A nanobody against L-rhamnose mutarotase

The target is L-rhamnose mutarotase from Bacteroidota, an enzyme that interconverts the α and β forms of L-rhamnose.

Target sequence, possibly a single domain of the protein: MKRILQFTIICLTAVISNACQRETVQFDEYVFAIQLVNDPIKIQEYIAHHKTVWPEVEAGFRKAGYTSIRLYRFENYVTMVIKVPRGTDIRKIATNEALNTEKIKAWNKLMATYQQGLPGAGTWVAMDKLYEFQNPK

Starting binder, a nanobody of 117 residues: QVQLVESGGGLVQPGGSLRLSCAASRSVSSFLWVGWYRQAPGKERESVASHVPDRDPEYADSVKGRFTISRDNAKNTVYLQMNSLKPEDTAVYYCTTGNMPAYSESWGQGTQVTVSS

This is the structural model for those sequences.
């Protein structure tokens, strides 16, 4: 109630003020997990590759419509968190030809040399949401 | 490479039911999305049903209330239950799966569904 009312008041005054226009891009979130090959040298190479991701790969992500892609690591486990605009048809993103260039294929092939997949999957595994606490504030 | 094999198609009378199966060579729980498309002769391929975990399935308006998509993770199979079939549902039905963020699209070979008197 208070958050909805507060947004309503802010947005109503944004017909008069630009401040309300900065509010709330809503996202859909997708989470994935994978294992890296459990080799300390390969893990360090994987980390190093992500310090400077090839510009062509990032351009592909932008053209396909990704809002953000984040990787988190513990030992040889990696979690990926992807955000797209709320209501995006993810099949259109995942089949966007901007992701299917020779340079991006080469990047994906390179990344595959570091990854061994989770048991039974062999690649990134989509994760289910188990729990969410949402503070109504 | 993921291999997808559809089965369960055939000839059925109007009002009848069929259940299509799509066997996957990899755990279906590892895919972000699964879907069914169909293509009638001379027409463009159209999405029939799709599912992403933690969301309600989506259906084409022409099949809502008649078709149900589901997954059976223990059997690595995606299903399409088709009830109250109409001649307009006659098509080759294709199973698809995919993930993000890389370009991802896997398709089966298709299974023919024919609805006729």
């Amino acid at each position: 109630m208070k958050r909805i009312l507060q947004f309503t008041i802010i947005c109503l005054t944004a017909v008069i003020s630009n401040a309300c226009q900065r509010e709330t891009v809503q996202f859909d979130e997708y989470v994935f997990a994978i294992q890296l090959v459990n080799d300390p040298i390969k893990i360090q190479e994987y980390i190093a590759h992500h310090k400077t991701v090839w510009p062509e790969v990032e351009a592909g992500f932008r053209k396909a419509g990704y809002t953000s892609i984040r990787l988190y690591r513990f030992e040889n486990y990696v979690t990926m968190v992807i955000k797209v605009p709320r209501g995006t048809d993810i099949r259109k993103i995942a089949t966007n030809e901007a992701l299917n260039t020779e340079k991006i294929k080469a990047w994906n092939k390179l990344m595959a040399t570091y990854q061994q997949g989770l048991p039974g999957a062999g690649t990134w595994v989509a994760m289910d949401k188990l729990y969410e606490f949402q503070n109504p504030k | 490479q993921v291999q997808l094999v559809e089965s369960g198609g055939g000839l059925v009378q109007p009002g009848g039911s069929l259940r299509l199966s799509c066997a996957a060579s990899r755990s279906v729980s590892s895919f972000l999305w699964v879907g069914w498309y169909r293509q009638a002769p001379g027409k463009e391929r159209e999405s029939v049903a799709s599912h992403v975990p933690d969301r309600d399935p989506e259906y084409a308006d022409s099949v809502k209330g008649r078709f149900t998509i589901s997954r059976d993770n223990a059997k690595n199979t995606v299903y399409l239950q088709m009830n109250s079939l109409k001649p307009e549902d006659t098509a080759v039905y294709y199973c698809t799966t995919g993930n993000m963020p890389a370009y991802s699209e896997s398709w089966g070979q298709g299974t023919q569904v024919t609805v006729s008197s």

The target's site includes a largely hydrophobic patch (Tyr30, Phe32, Phe61, Tyr66, Ile69, Met80 and Ile82), a mostly helical stretch from Ile90 to Asn100, and a loop from Gly120 to Lys129. The starting nanobody sets CDR3 against the patch and the helical stretch, while CDR1 and CDR2 reach the loop and the area around Tyr30 and Ile90. Numbering is sequential along each chain and follows no antibody scheme. All structures and binding effects here are computed predictions, not measurements. The working design is the best so far, and each mutant is built on it and compared with it.

Checked in silico, Met100Ile looks like an upgrade on the starting binder. In CDR3, the methionine lies against the target's Tyr30, Phe32, Tyr66, Ile82 and Ile90. Isoleucine keeps all of these and adds Ala94, although the binder's Val52 loses touch with target Ile90. A branched, less flexible hydrophobic side chain probably fits this surface more snugly. Ile100 enters the working design.

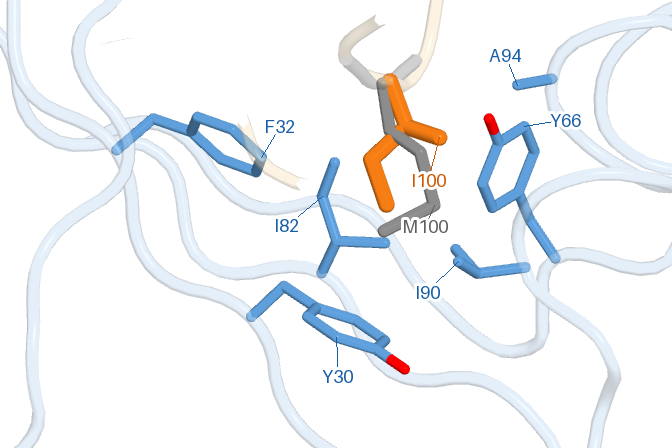
Met100Ile, with the old side chain in gray, the new one in orange, and target Tyr30, Phe32, Tyr66, Ile82, Ile90 and Ala94 in blue. Dashes in these pictures mark polar contacts in a single prediction; a bond that most other predictions lack is treated as absent in the text.

In the Ile100Val mutant, the binder's predicted hold on the target is weaker. Valine is branched like isoleucine but one carbon smaller, and it no longer reaches target Tyr30. The binder's Trp33 also comes away from target Ile90. Branching alone seems insufficient without the bulk to fill the space, and Ile100 stays.

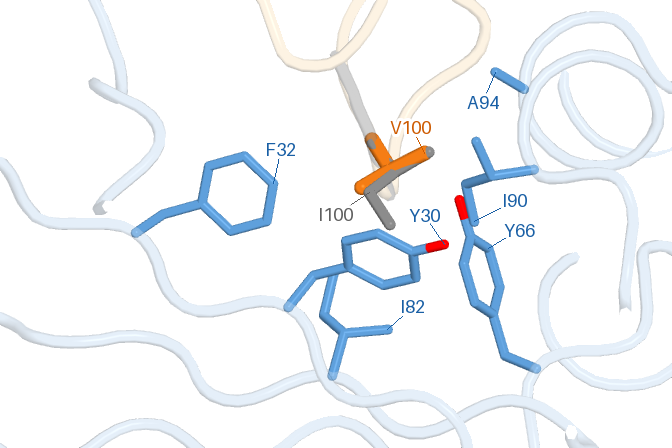
Ile100Val among target Tyr30, Phe32, Tyr66, Ile82, Ile90 and Ala94.

If Ser50Thr is tested, it is expected to come out about level with the working design. This CDR2 serine rests against target Arg91, and threonine keeps that contact while adding a hydrogen bond. The bond may be worth little because both groups could otherwise bond to water. The mutation is not kept.

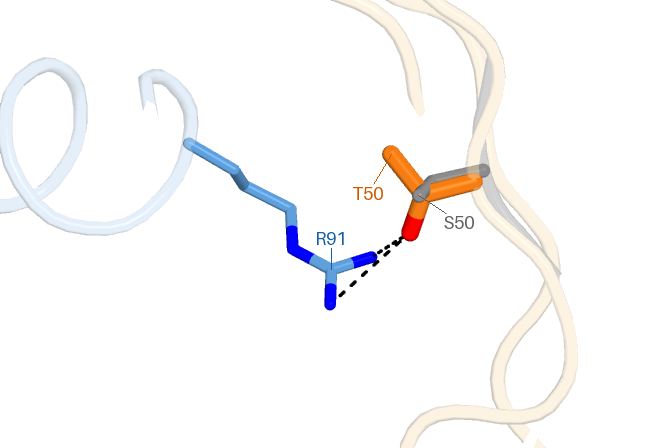
Ser50Thr beside target Arg91.

The Leu32Ile/Arg55Asp mutant's modelled grip on the target is far looser than before. In the working design, CDR1's Leu32 sits against target Tyr30, Phe32 and Ile90, while CDR2's Arg55 forms a salt bridge with target Asp28 and touches Tyr30. The mutant cannot be placed reliably on the target, so there are no new contacts to read. Branching nearer the backbone may spoil the fit at 32, and aspartate at 55 may repel Asp28, but the effects cannot be separated. Both mutations are dropped.

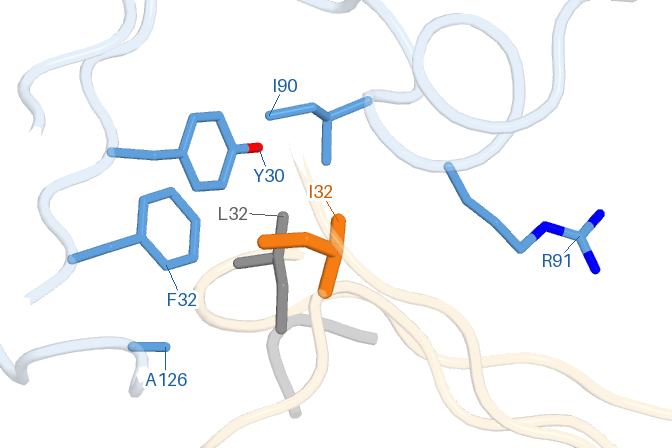
Leu32Ile with target Tyr30, Phe32, Ile90, Arg91 and Ala126.

Next to the working design, the Tyr103Arg mutant is predicted to bind worse. The CDR3 tyrosine lies across target Thr95, Asn96, Leu99 and Asn100. Arginine gains a salt bridge to Glu97 but gives up Asn96 and Leu99. The backbone hydrogen bond from binder Ser104 to target Ala94 also goes, as does binder Trp33's contact with Ile90. The charge pair apparently cannot replace the ring's broad packing, so Tyr103 stays.

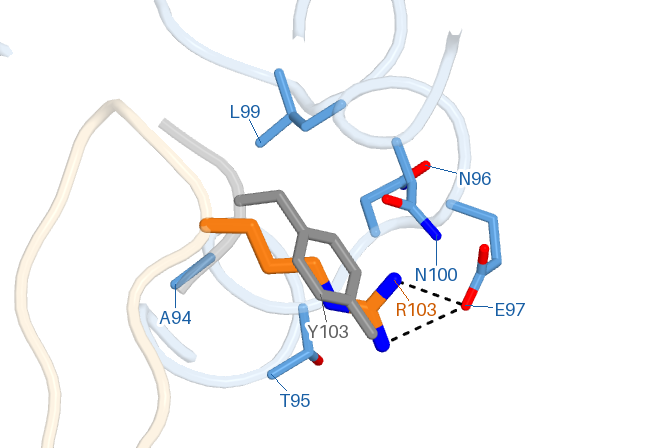
Tyr103Arg with target Ala94, Thr95, Asn96, Glu97, Leu99 and Asn100.

For Pro53Lys, the computed verdict is a gain. The CDR2 proline only grazes target Asp128. Lysine forms a salt bridge with that aspartate, lies against target Ala126 and hydrogen-bonds to its backbone. A positive charge plausibly suits this spot, especially as the binder's own Asp54 is close to Asp128. Elsewhere, binder Val52 regains target Ile90 as Trp33 loses it, and binder Tyr103 hydrogen-bonds to target Glu97. Lys53 is carried forward.

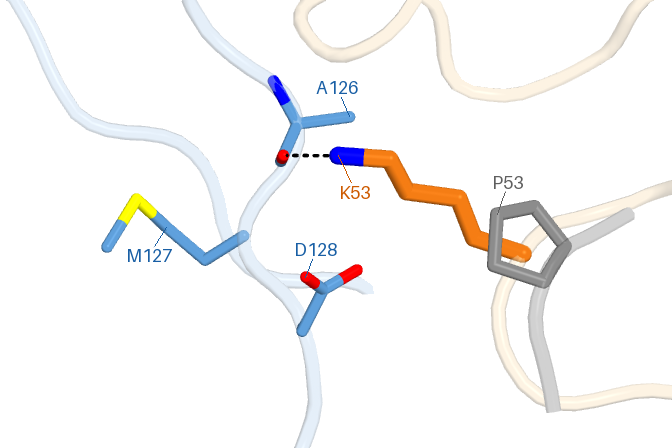
Pro53Lys beside target Ala126, Met127 and Asp128.

Leu32Arg, checked computationally, looks like a large downgrade. The leucine contacts target Tyr30, Phe32 and Ile90, whereas the arginine mutant yields no trustworthy bound arrangement. The likely cause is the cost of forcing a long, charged side chain against a hydrophobic surface. Leu32 remains.

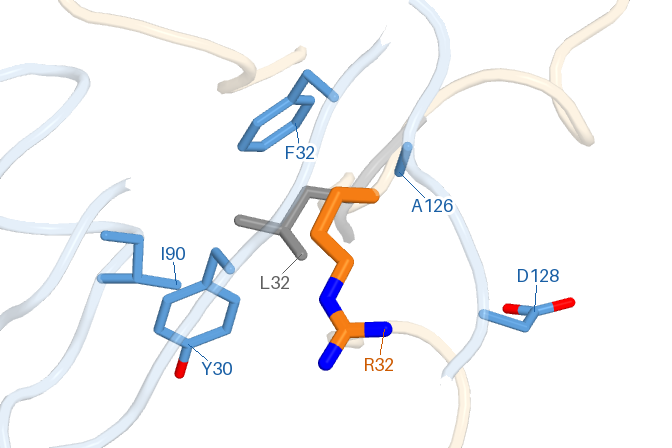
Leu32Arg with target Tyr30, Phe32, Ile90, Ala126 and Asp128.

In the Ala102Phe/Ser104Gly mutant, the binder's hold is predicted to be stronger. Both positions are in CDR3. Ala102 only brushes target Tyr66, Ala94, Leu99 and Asn108, while phenylalanine settles against Asn108 and Trp124. Gly104 preserves the serine's backbone hydrogen bond with target Ala94, which needs no side chain.

The neighbours adjust as well. Binder Trp33 gains contact with target Ile90 and Ala94, and binder Tyr103 now packs against Glu97. In exchange, the binder's Ile100 leaves Ala94, its Glu105 leaves Thr95, and its Pro101 loses a backbone hydrogen bond to Tyr66. The ring may fill unused space and the glycine may let the loop relax, but neither mutation is tried alone, so the gain belongs to the pair. Both join the working design.

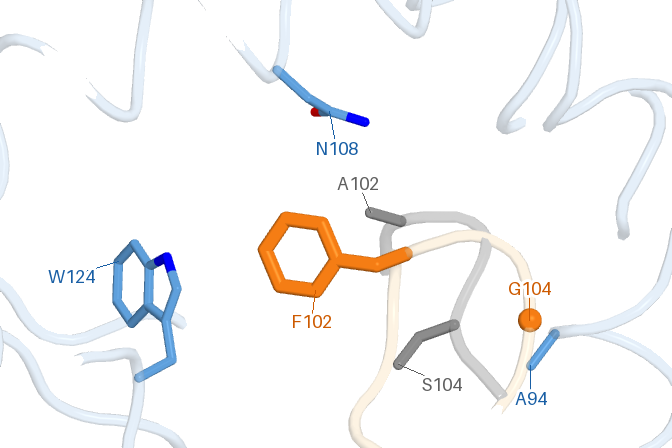
Ala102Phe/Ser104Gly with target Ala94, Asn108 and Trp124.

Put to a test, Ser29Ala is expected to finish roughly even with the working design. Either residue at this CDR1 position makes only glancing contact with target Ala126, so the hydroxyl seems to contribute little. Ser29 is retained.

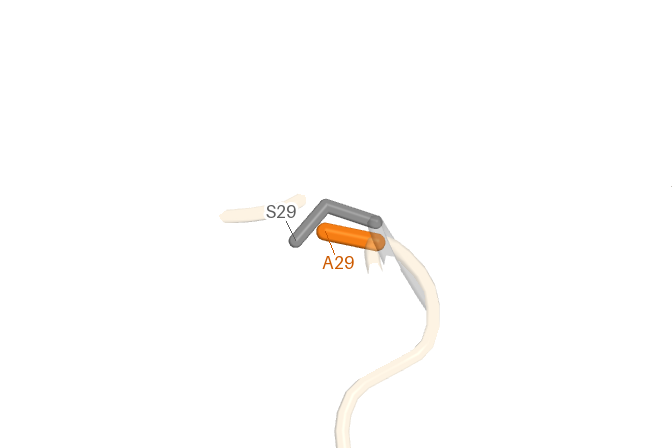
Ser29Ala, with no target residue close enough to be drawn.

With Ser50Thr made on the updated working design, the predicted grip is essentially no tighter or looser than before. Threonine again keeps the serine's contact with target Arg91 and adds a hydrogen bond. The intervening mutations in CDR2 and CDR3 do not appear to make that bond any more useful, and Ser50 stays.

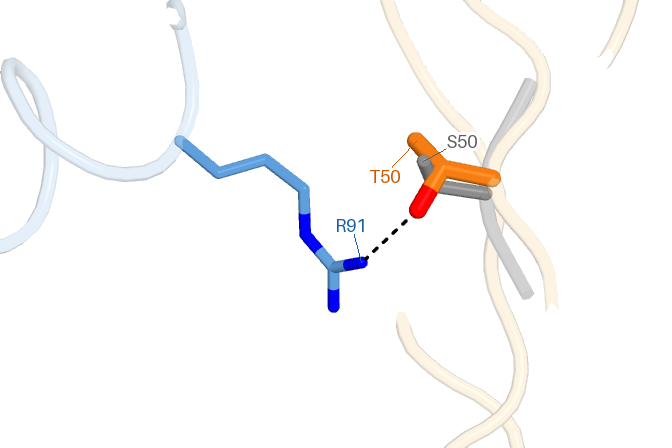
Ser50Thr next to target Arg91.

Compared with the working design, the Tyr103Pro mutant is modelled to bind worse. Tyrosine covers target Thr95, Asn96, Glu97, Leu99 and Asn100 and hydrogen-bonds to Glu97, while proline reaches only Leu99. The binder's Gly104 loses its backbone bond to Ala94, and its Trp33 loses Ile90. Binder Phe102 shifts from target Trp124 to Val57 and Phe61, and binder Pro101 recovers its bond to Tyr66. As with arginine, removing the aromatic ring seems both to cost packing and to unsettle the adjoining backbone. The mutation is dropped.

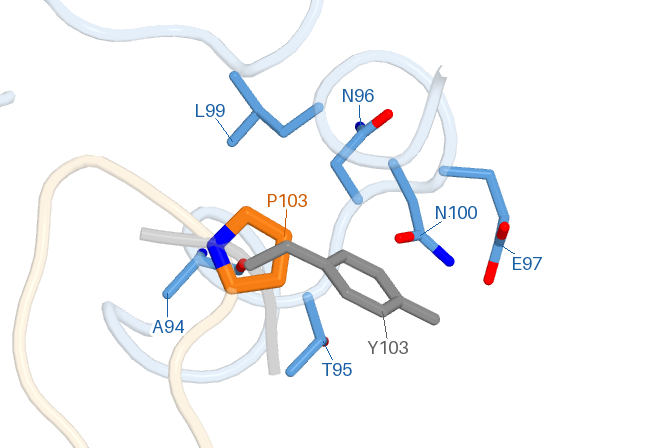
Tyr103Pro with target Ala94, Thr95, Asn96, Glu97, Leu99 and Asn100.

The computed verdict on Asp54Asn is about neutral. The CDR2 aspartate hydrogen-bonds to the backbone of target Lys129 but sits near the like-charged Asp128. Asparagine removes that charge, keeps the bond, adds another to the backbone of Met127, and rests against Asp128 and Lys129. Binder Ser50 meanwhile loses contact with target Arg91. The local contacts look better and do not explain the flat result. Asp54 stays.

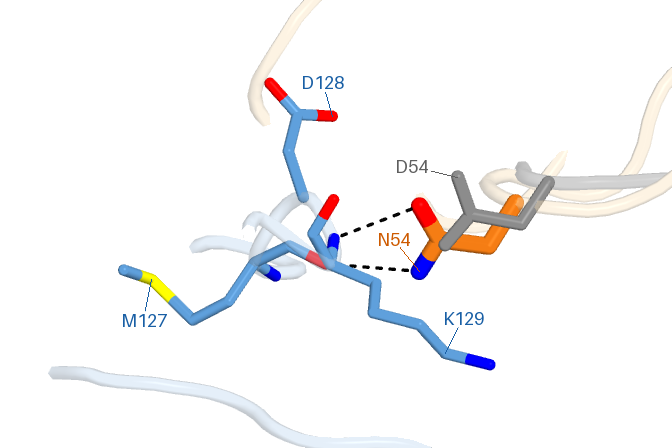
Asp54Asn beside target Met127, Asp128 and Lys129.

An in silico check of Val52Asn/Ile100Asn points to a large downgrade. In CDR2, Asn52 keeps the valine's contact with target Ile90 and adds a hydrogen bond to Asp89. In CDR3, Asn100 gives up the isoleucine's contacts with target Tyr30, Phe32, Tyr66, Ile82 and Ile90, and merely skims Ala94. Other contacts rearrange, with binder Lys53 losing its bond to Ala126 and binder Pro101 picking up target Phe32. A polar amide facing the hydrophobic patch is a plausible cause, though the pairing leaves each mutation's share unknown. Neither is kept.

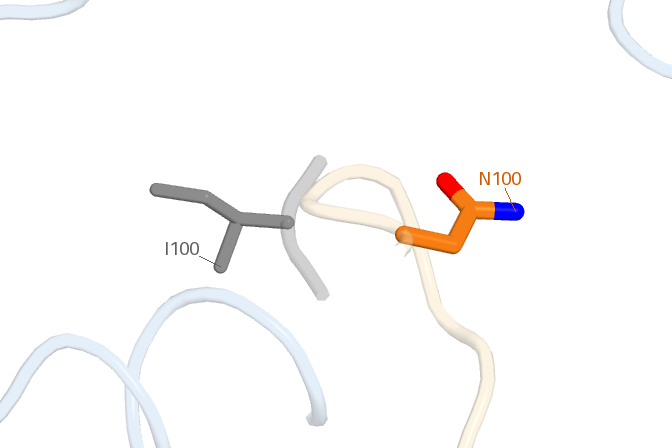
Ile100Asn, with the old binder laid onto the new pose and no target residue close enough to be drawn.

In the Arg55Ser mutant, the predicted hold is about unchanged. Arginine makes a salt bridge with target Asp28 and a hydrogen bond to Tyr30. Serine makes no lasting contact, though binder Ser50 gains a hydrogen bond to target Arg91. The salt bridge appears dispensable, which suggests that its loss alone does not account for the Leu32Ile/Arg55Asp result. A negative charge here could still be harmful. The working design keeps Arg55.

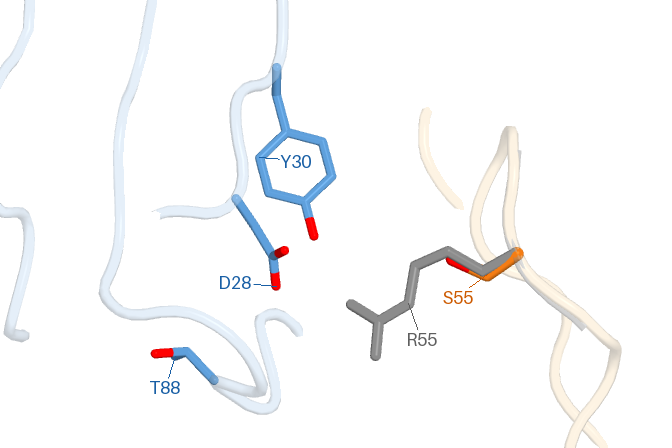
Arg55Ser with target Asp28, Tyr30 and Thr88.

If Asp54Asn/Pro101Phe is tested, it is expected to fall behind the working design. Asn54 makes the same contacts with the target loop as it does alone. In CDR3, Pro101 nestles among target Phe61, Tyr66, Ile69, Met80 and Ile82. Phenylalanine keeps Phe61 and Met80 and reaches Trp124 but loses the rest, and the binder's Ser47 and Ser50 both let go of target Arg91. Since Asp54Asn alone is about neutral, Pro101Phe is the likely cause, perhaps because the larger ring fits poorly or the loop needs proline's rigidity. Neither mutation is adopted.

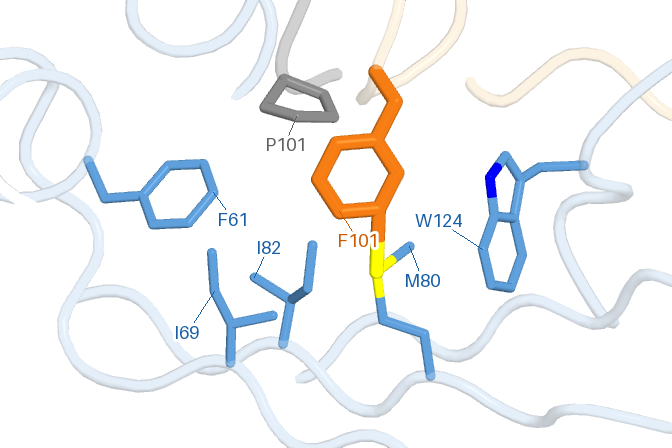
Pro101Phe, with the old binder laid onto the new pose, among target Phe61, Ile69, Met80, Ile82 and Trp124.

The best design overall carries Pro53Lys/Met100Ile/Ala102Phe/Ser104Gly. It is predicted to bind far better than the starting nanobody, and its interface is modelled with confidence.

Final sequence: QVQLVESGGGLVQPGGSLRLSCAASRSVSSFLWVGWYRQAPGKERESVASHVKDRDPEYADSVKGRFTISRDNAKNTVYLQMNSLKPEDTAVYYCTTGNIPFYGESWGQGTQVTVSS

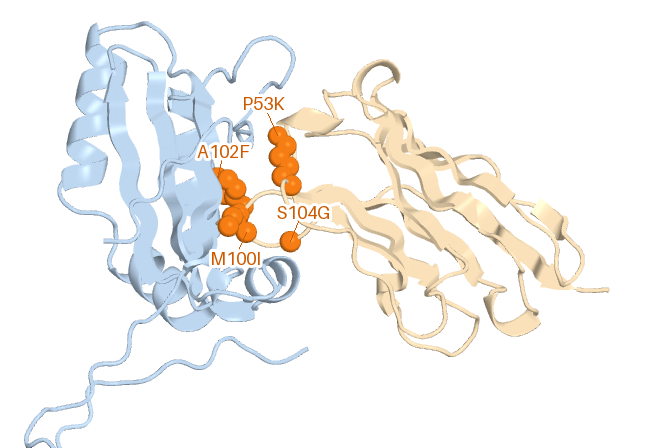
The whole final complex, with the target in pale blue, the binder in pale orange and the side chains that differ from the start as orange spheres.

Against this target, the predictions favor a close hydrophobic fit in the central patch: leucine at binder position 32, isoleucine at 100 and a compact proline at 101. Around it, they favor tyrosine at 103 spread over the helical stretch, and phenylalanine at 102 paired with glycine at 104, the ring meeting target Asn108 and Trp124 while the backbone bond to Ala94 is preserved. At 53 they favor a positively charged lysine facing target Asp128. Binder positions 29, 50, 54 and 55 tolerate the single mutations tried, so an extra hydrogen bond or salt bridge is not in itself a sign of improvement. The predictions argue against arginine at 32, a smaller or probably a polar residue at 100, a bulky ring at 101, loss of the aromatic ring at 103, and the Leu32Ile/Arg55Asp combination.